Designing a minibinder for a bacterial tRNA-uridine aminocarboxypropyltransferase

The target is a bacterial tRNA-uridine aminocarboxypropyltransferase, with this sequence: MRSNKPRDEYSHCPRCYQRREICICPILPTVTTRTEILILRHIWEAERPSNTGRLAALAMPNSRIIPCGGGARAGLSPIDDEFLRVPETWLLWPDGTGTQSNVSELKPPARVVVIDATWSQARRLYSSMPVLRTLPRLVLPAPIRCRDRLREQHRSDGMSTIEAIAAAIAKLEGVETARPLEKLYDELVSRTTSLRWGHG

The starting design is a minibinder of 74 residues: DLDFDELRIFLRLMKEDAEKGDYDDFEDNFRDLKRFLKEYEEDNPDSPVYYVASAEVSKDKKDMSVTVSAKKRQ

This is the structural model for those sequences.
Amino acid sequence: MRSNKPRDEYSHCPRCYQRREICICPILPTVTTRTEILILRHIWEAERPSNTGRLAALAMPNSRIIPCGGGARAGLSPIDDEFLRVPETWLLWPDGTGTQSNVSELKPPARVVVIDATWSQARRLYSSMPVLRTLPRLVLPAPIRCRDRLREQHRSDGMSTIEAIAAAIAKLEGVETARPLEKLYDELVSRTTSLRWGHG
Amino acid sequence: DLDFDELRIFLRLMKEDAEKGDYDDFEDNFRDLKRFLKEYEEDNPDSPVYYVASAEVSKDKKDMSVTVSAKKRQ
């Protein structure tokens, strides 16, 4: 199994995985939510400094990361289907396939599953985990404008994981609860941009 | 051994992408497929075979196909 540690802990924070010059740990908010956020993270995402599911988990006490994916060779234990069906669990999945859930007609979820992966990785996880296809879907409003991304050359337009989580929390618990997550991401983007060309 | 269940998922999704003419999704899956096969090759140096993926994409990006071949290790 491949190592998922940061390449160089001397130059990179072992907690947030950012270069130490732009470490965001001192400014991490505490975002308390009633809704549990369960982050299914593809194993190929674990080592990436640009992975924002890590940031959301650091900021949100009622969240957890479960590594998954990579096929049988990854050596990960299968996630128990019953764990994913109980409590009242919904899946955050992009609208655009014609599938909808009307949140106003259903009891609000106690837990939302978020897949922390590239779109292609997420599609493979969704295909390989039948229980995910049985969950009610949380439908997000269309984004007004995509934020600056940490990852260049990404071809499909989509929210980063922390942006998707913030949008889910805004919908379920209100915009003020979600705002500190959005601000955390904005600050990281700002520091990353300054480091690349400003050395500041 | 190679995880053929996972390989089948790659190929099924890439076939769906090709049928829909979705080049961006096809290309993303192809890149991941190559990584998947390369990791098998690196993790199994004593295996008598390794696997290579290749893709054909038309100029207008509307016709796409993928082939996975087994090769003998020297």

Every structure and outcome described here is a model's prediction, and none comes from an experiment.

The first design changes binder Asp32 to Ala, in helix 2. It is predicted to be a far worse binder than the starting sequence, which remains the baseline. Asp32 forms a salt bridge with target Arg124, hydrogen bonds to target Ser120, and rests against both Trp44 and Arg124. Alanine's methyl group can make neither polar interaction, and the variant has no reliable placement on the target. The carboxylate probably helps anchor helix 2.

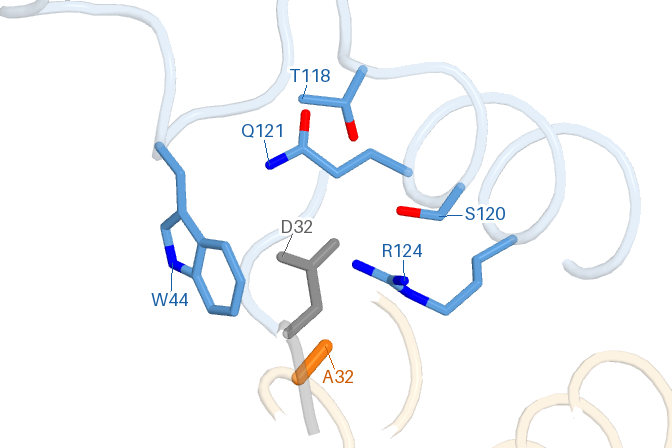
Binder Asp32 to Ala, with the old side chain in gray, the new one in orange, and target residues including Trp44, Ser120 and Arg124 in blue. Here and below, any dashes link polar atoms that lie close in one sampled model; the text goes by what most predictions agree on, which may be fewer bonds.

Next comes binder Asp28 to Gln, one turn earlier in the same helix. This design is expected to bind less strongly than the baseline. Asp28 only grazes target Ser120 and Ser156, whereas the longer glutamine lies against Ser120 and hydrogen bonds to its backbone and side chain. New contacts also appear with target Arg155 and Arg73. These gains do not explain the decline, and Asp28 stays.

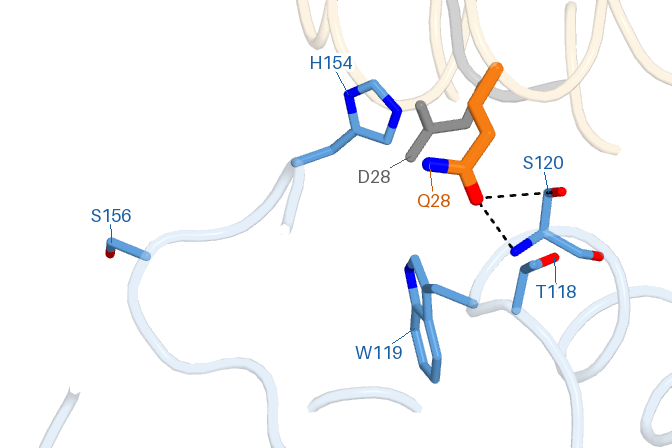
Binder Asp28 to Gln, shown with target Trp119, Ser120 and Ser156.

Binder Ile9 to Gln in helix 1 is paired with Asp24 to Glu in helix 2. The pair is dropped, with far weaker predicted binding. In the baseline, Ile9 sits against target Arg124 and Ser128, and Asp24 against target Arg155. The variant settles into no dependable bound arrangement. Losing a hydrophobic side chain at position 9 is a plausible cause, but the two replacements cannot be judged separately.

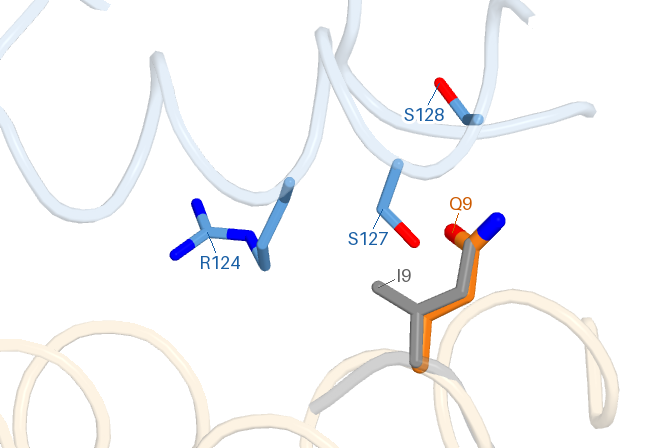
Binder Ile9 to Gln, overlaid on the earlier design's pose beside target Arg124, Ser127 and Ser128.

Changing binder Tyr23 to Ser, in helix 2, gives about as good a predicted binder as the baseline. Neither side chain keeps a lasting contact with the target, which may be why the ring is dispensable. Elsewhere, binder Asp25 gains a salt bridge to target Arg155 and binder Asp43 leans on target Arg73, without evident benefit. The baseline keeps Tyr23.

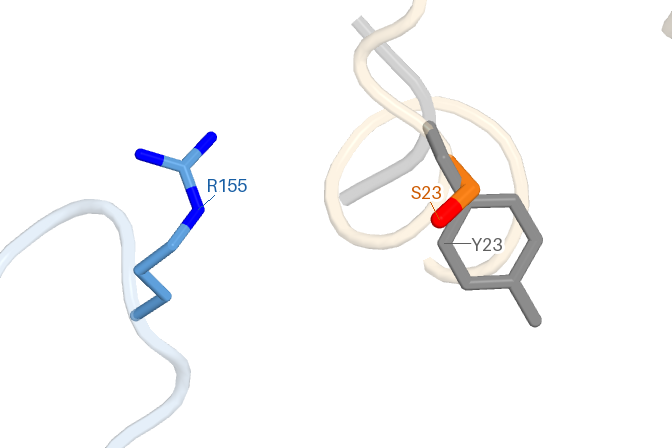
Binder Tyr23 to Ser, shown with target Arg155.

The next design combines binder Asp3 to Asn in helix 1 with Glu27 to Arg in helix 2. It is computed to bind more strongly, and becomes the baseline. Asp3 touches the target loop at Gly71 and Ala72 and hydrogen bonds to the Ala72 backbone. Asn3 stays against Ala72 but bonds to the Gly71 backbone, and its amide, which can donate hydrogen bonds, may suit this loop.

Arg27, like the glutamate before it, has no persistent target contact, though it makes the binder less negative. Binder Ile9 now reaches target Ser127 and binder Phe36 reaches target Ala72, while binder Asp25 loses its hydrogen bond to target Trp119. Both replacements carry forward, and neither can claim the gain alone.

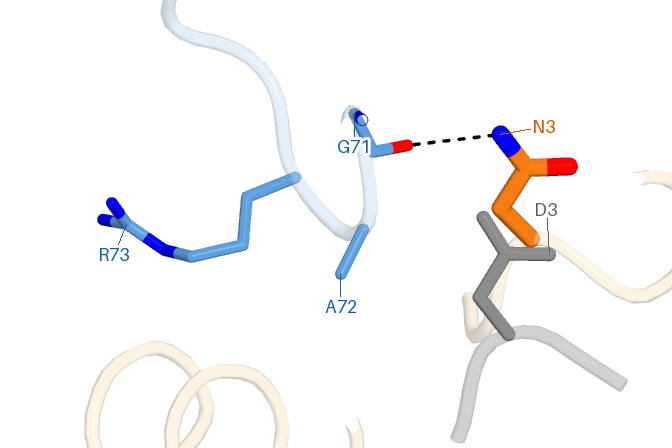
Binder Asp3 to Asn, beside target Gly71, Ala72 and Arg73.

Binder Asn3 to Asp is then tried together with Glu39 to Tyr in helix 2. This one is discarded, as its modelled binding is far worse. Asp3 returns to bonding with the backbone of target Ala72. Tyr39 lies against target Trp44 and Arg73 but lacks the hydrogen bond that Glu39 makes to Trp44. Binder Phe36 also leaves target Ala72, while binder Glu16 gains a salt bridge to target Arg123. The missing Trp44 bond may matter, although position 3 could share the blame.

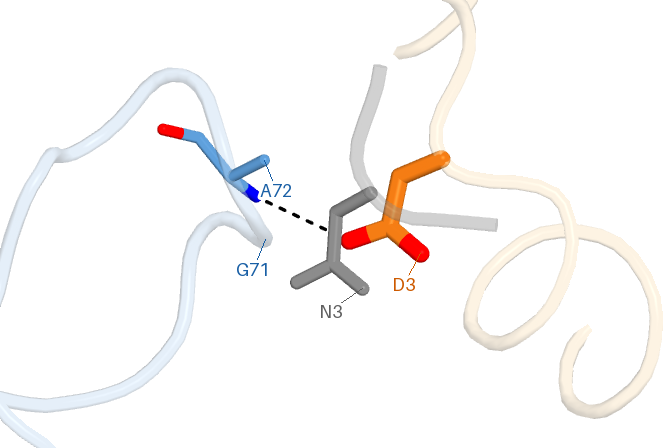
Binder Asn3 to Asp, beside target Gly71 and Ala72.

Binder Leu2 to Gln, at the start of helix 1, yields a better predicted binder than the baseline and is carried forward. Leucine hardly reaches target Ala72, while glutamine settles against it. Binder Asn3 shifts its hydrogen bond from the target's Gly71 backbone to that of Ala72, binder Glu6 meets target Gly71, and binder Glu39 gains a salt bridge to target Arg73. Binder Phe36 gives up its Ala72 contact. A polar side chain at this tip may let the helix seat more comfortably along the loop.

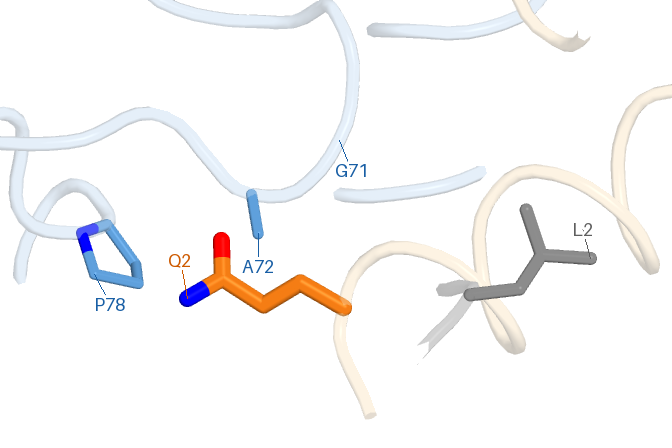
Binder Leu2 to Gln, with the old binder overlaid on the new pose near target Gly71, Ala72 and Pro78.

With binder Phe36 to Tyr, in helix 2, the design is predicted to bind less strongly than this new baseline. Phenylalanine touches target Trp44 and Gly70. Tyrosine keeps only Trp44, and binder Asn3 loses its hydrogen bond to the target's Ala72 backbone. The added hydroxyl may fit poorly beside the loop, so Phe36 stays.

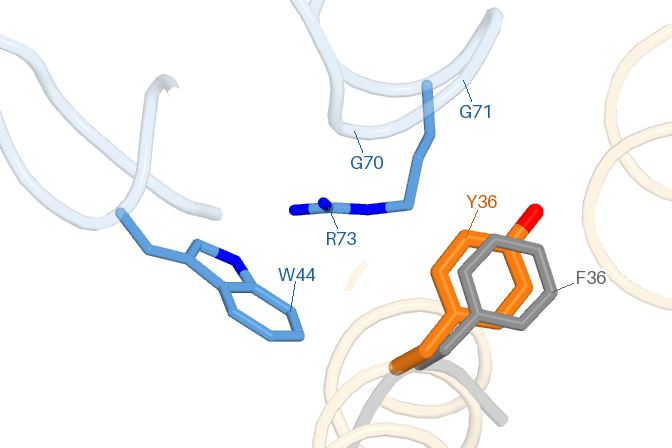
Binder Phe36 to Tyr, shown with target Trp44, Gly70, Gly71 and Arg73.

Binder Leu13 to Phe changes the middle of helix 1. It is set aside, with far poorer computed binding. Leucine lies against target Arg123 and Arg124. The ring keeps both and adds target Ser127, which also gains a hydrogen bond from binder Arg12. However, binder Asn29 and Asp32 lose their bonds to target Ser120, and binder Glu6 leaves target Gly71. Such scattered changes suggest that the extra bulk shifts how both helices sit.

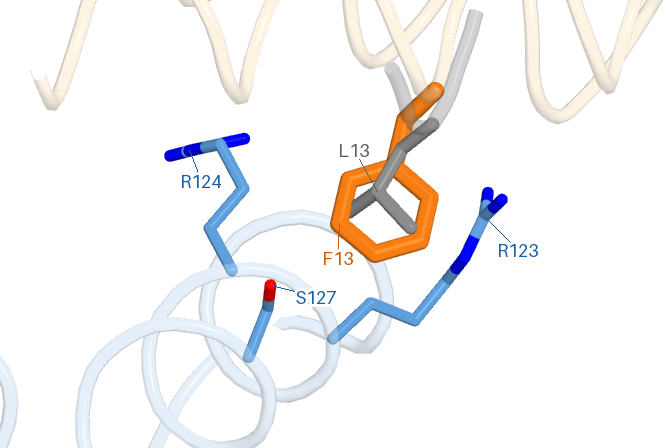
Binder Leu13 to Phe, beside target Arg123, Arg124 and Ser127.

Binder Phe10 to His, also in helix 1, makes a worse predicted binder than the baseline and is not kept. Both rings rest on target Arg124, and histidine adds a hydrogen bond to it. Meanwhile, binder Asn29 loses its own bond to that arginine, and binder Glu6 loses touch with target Gly71. The larger, nonpolar phenyl ring may be better at holding Arg124 where its other partners can reach it.

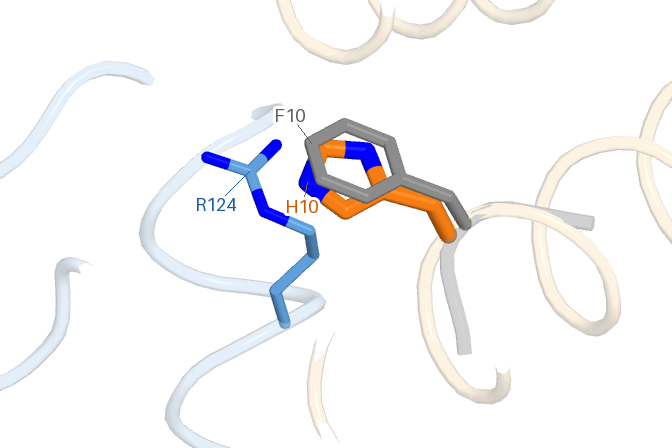
Binder Phe10 to His, beside target Arg124.

After binder Asp25 to Glu, in helix 2, the design is expected to bind about as strongly as the baseline. The longer acid keeps the salt bridge to target Arg123 and adds one to target Arg155, while binder Asn29 and Asp32 lose their hydrogen bonds to target Ser120. Gains and losses may cancel, which also suggests that losing the Ser120 bonds need not be costly. Asp25 remains.

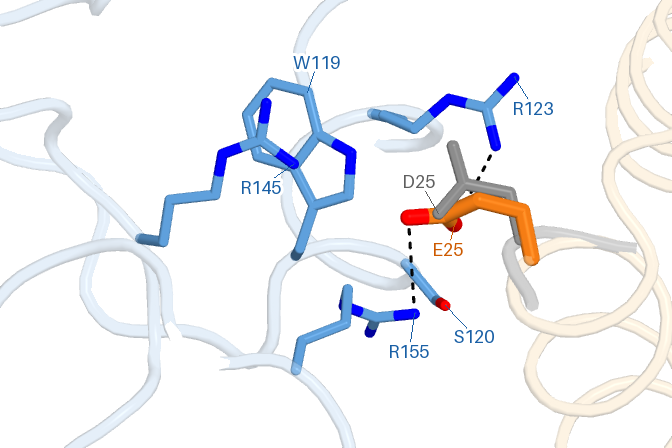
Binder Asp25 to Glu, shown with target Ser120, Arg123 and Arg155.

Another design joins binder Ile9 to Glu with Glu39 to Gln. It is dropped, since predicted binding is far weaker. Glu9 still touches target Arg124 and Ser127 and adds a hydrogen bond to the latter, but loses isoleucine's contact with Ser128. Gln39 hydrogen bonds to target Trp44 and Arg73, yet its packing moves from Trp44 to Arg73, and a neutral amide cannot keep the salt bridge. Binder Glu6 also leaves target Gly71. Either the charge added at position 9 or the charge removed at 39 could be responsible.

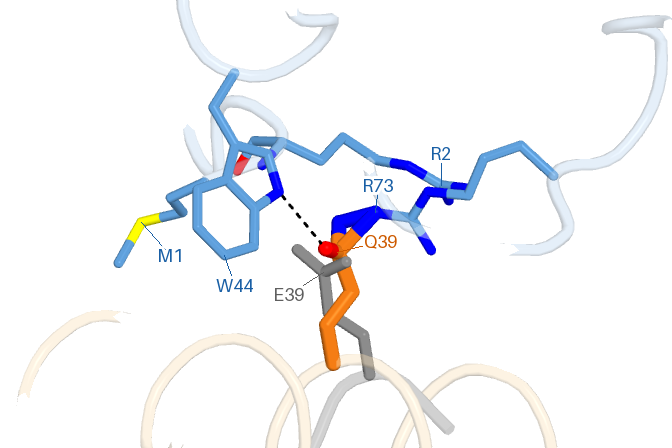
Binder Glu39 to Gln, shown with target Arg2, Trp44 and Arg73.

Binder Gln2 to Asn and Asn3 to Gly together give a worse modelled binder than the baseline, so neither is retained. Gln2 and Asn3 both touch target Ala72, with Asn3 bonding to its backbone, but the smaller residues make no stable target contact. Farther away, binder Ile9, Asn29 and Phe36 lose contacts with target Ser127, Ser120 and Trp44, respectively. Shorter reach is a likely factor, and glycine may also loosen the start of the helix.

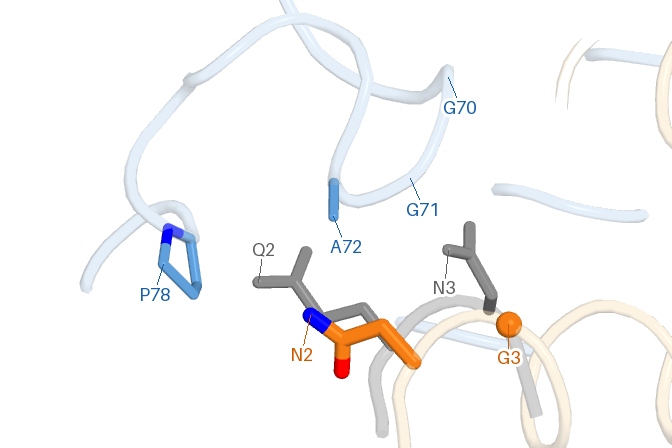
Binder Gln2 to Asn and Asn3 to Gly, shown with target Gly70, Gly71, Ala72 and Pro78.

With binder Glu6 to Leu, in helix 1, the design is computed to bind far less strongly than the baseline. Glu6 forms a salt bridge with target Arg124 while touching target Gly71, linking a helix and a loop of the target. Leucine has no charge to offer the arginine, and the variant's position on the target becomes uncertain. The acid appears to be an anchor, and it stays.

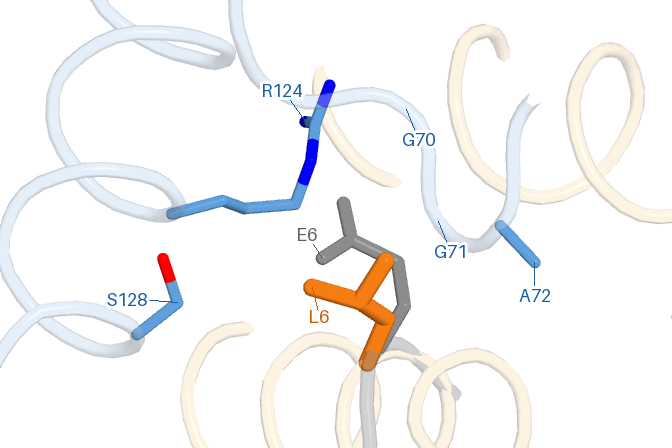
Binder Glu6 to Leu, overlaid on the earlier design's pose near target Gly71, Ala72 and Arg124.

Binder Phe10 to Leu swaps a ring for a branched side chain. It is rejected, with far worse expected binding. Leucine still touches target Arg124, but binder Asn29 loses its bond to that residue and binder Glu6 leaves target Gly71, just as with histidine. Binder Phe36 also parts from target Trp44, while binder Gln2 gains a hydrogen bond to the backbone of target Leu76. Hydrophobicity alone seems insufficient here, and a flat aromatic face may support the arginine better.

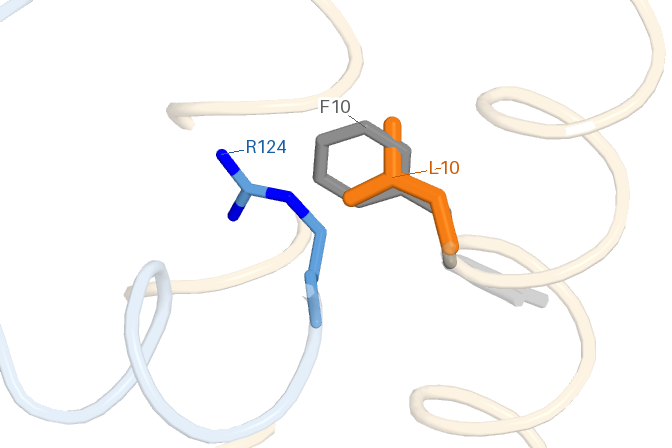
Binder Phe10 to Leu, beside target Arg124.

The best design overall carries Leu2 to Gln, Asp3 to Asn and Glu27 to Arg. It is predicted to bind far better than the starting design, with a confidently modelled interface.

Its sequence is: DQNFDELRIFLRLMKEDAEKGDYDDFRDNFRDLKRFLKEYEEDNPDSPVYYVASAEVSKDKKDMSVTVSAKKRQ

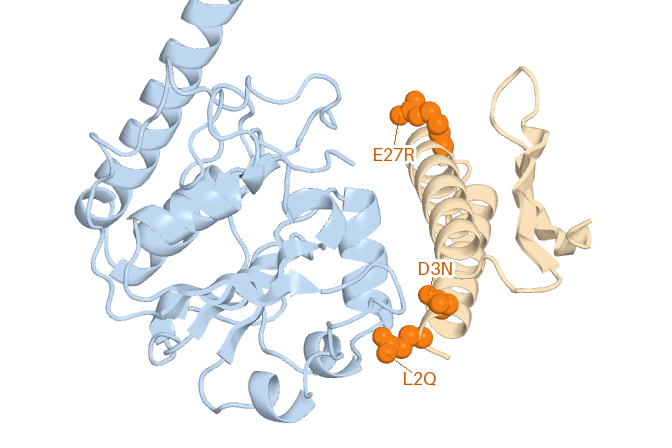
The final complex, with the target in pale blue, the binder in pale orange, and side chains that differ from the start as orange spheres.

The predictions favor a binder that surrounds target Arg124 with both charge and nonpolar surface. Binder Glu6 and Asp32 supply the acids, Asn29 a hydrogen bond, and Ile9, Phe10 and Leu13 the packing. Position 10 does best with phenylalanine among the residues tried, and position 13 prefers leucine to a bulkier ring. Next door, target Arg123 pairs with binder Asp17 and Asp25, and glutamate serves about equally well at 25.

Around target Trp44, the favored arrangement uses binder Arg35, Phe36 and Glu39, the last also pairing with target Arg73. At the target's Ala72 loop, it uses the amide side chains of binder Gln2 and Asn3.

The predictions argue against nonpolar replacements for the binder's acids at 6 and 32, a hydroxyl on the ring at 36, and shortening positions 2 and 3 together. Polar residues at 9 and loss of the acid at 39 also look risky, though both appear only in paired replacements. An extra hydrogen bond or salt bridge is no guarantee of better predicted binding, so each replacement is best judged by what happens across the whole interface.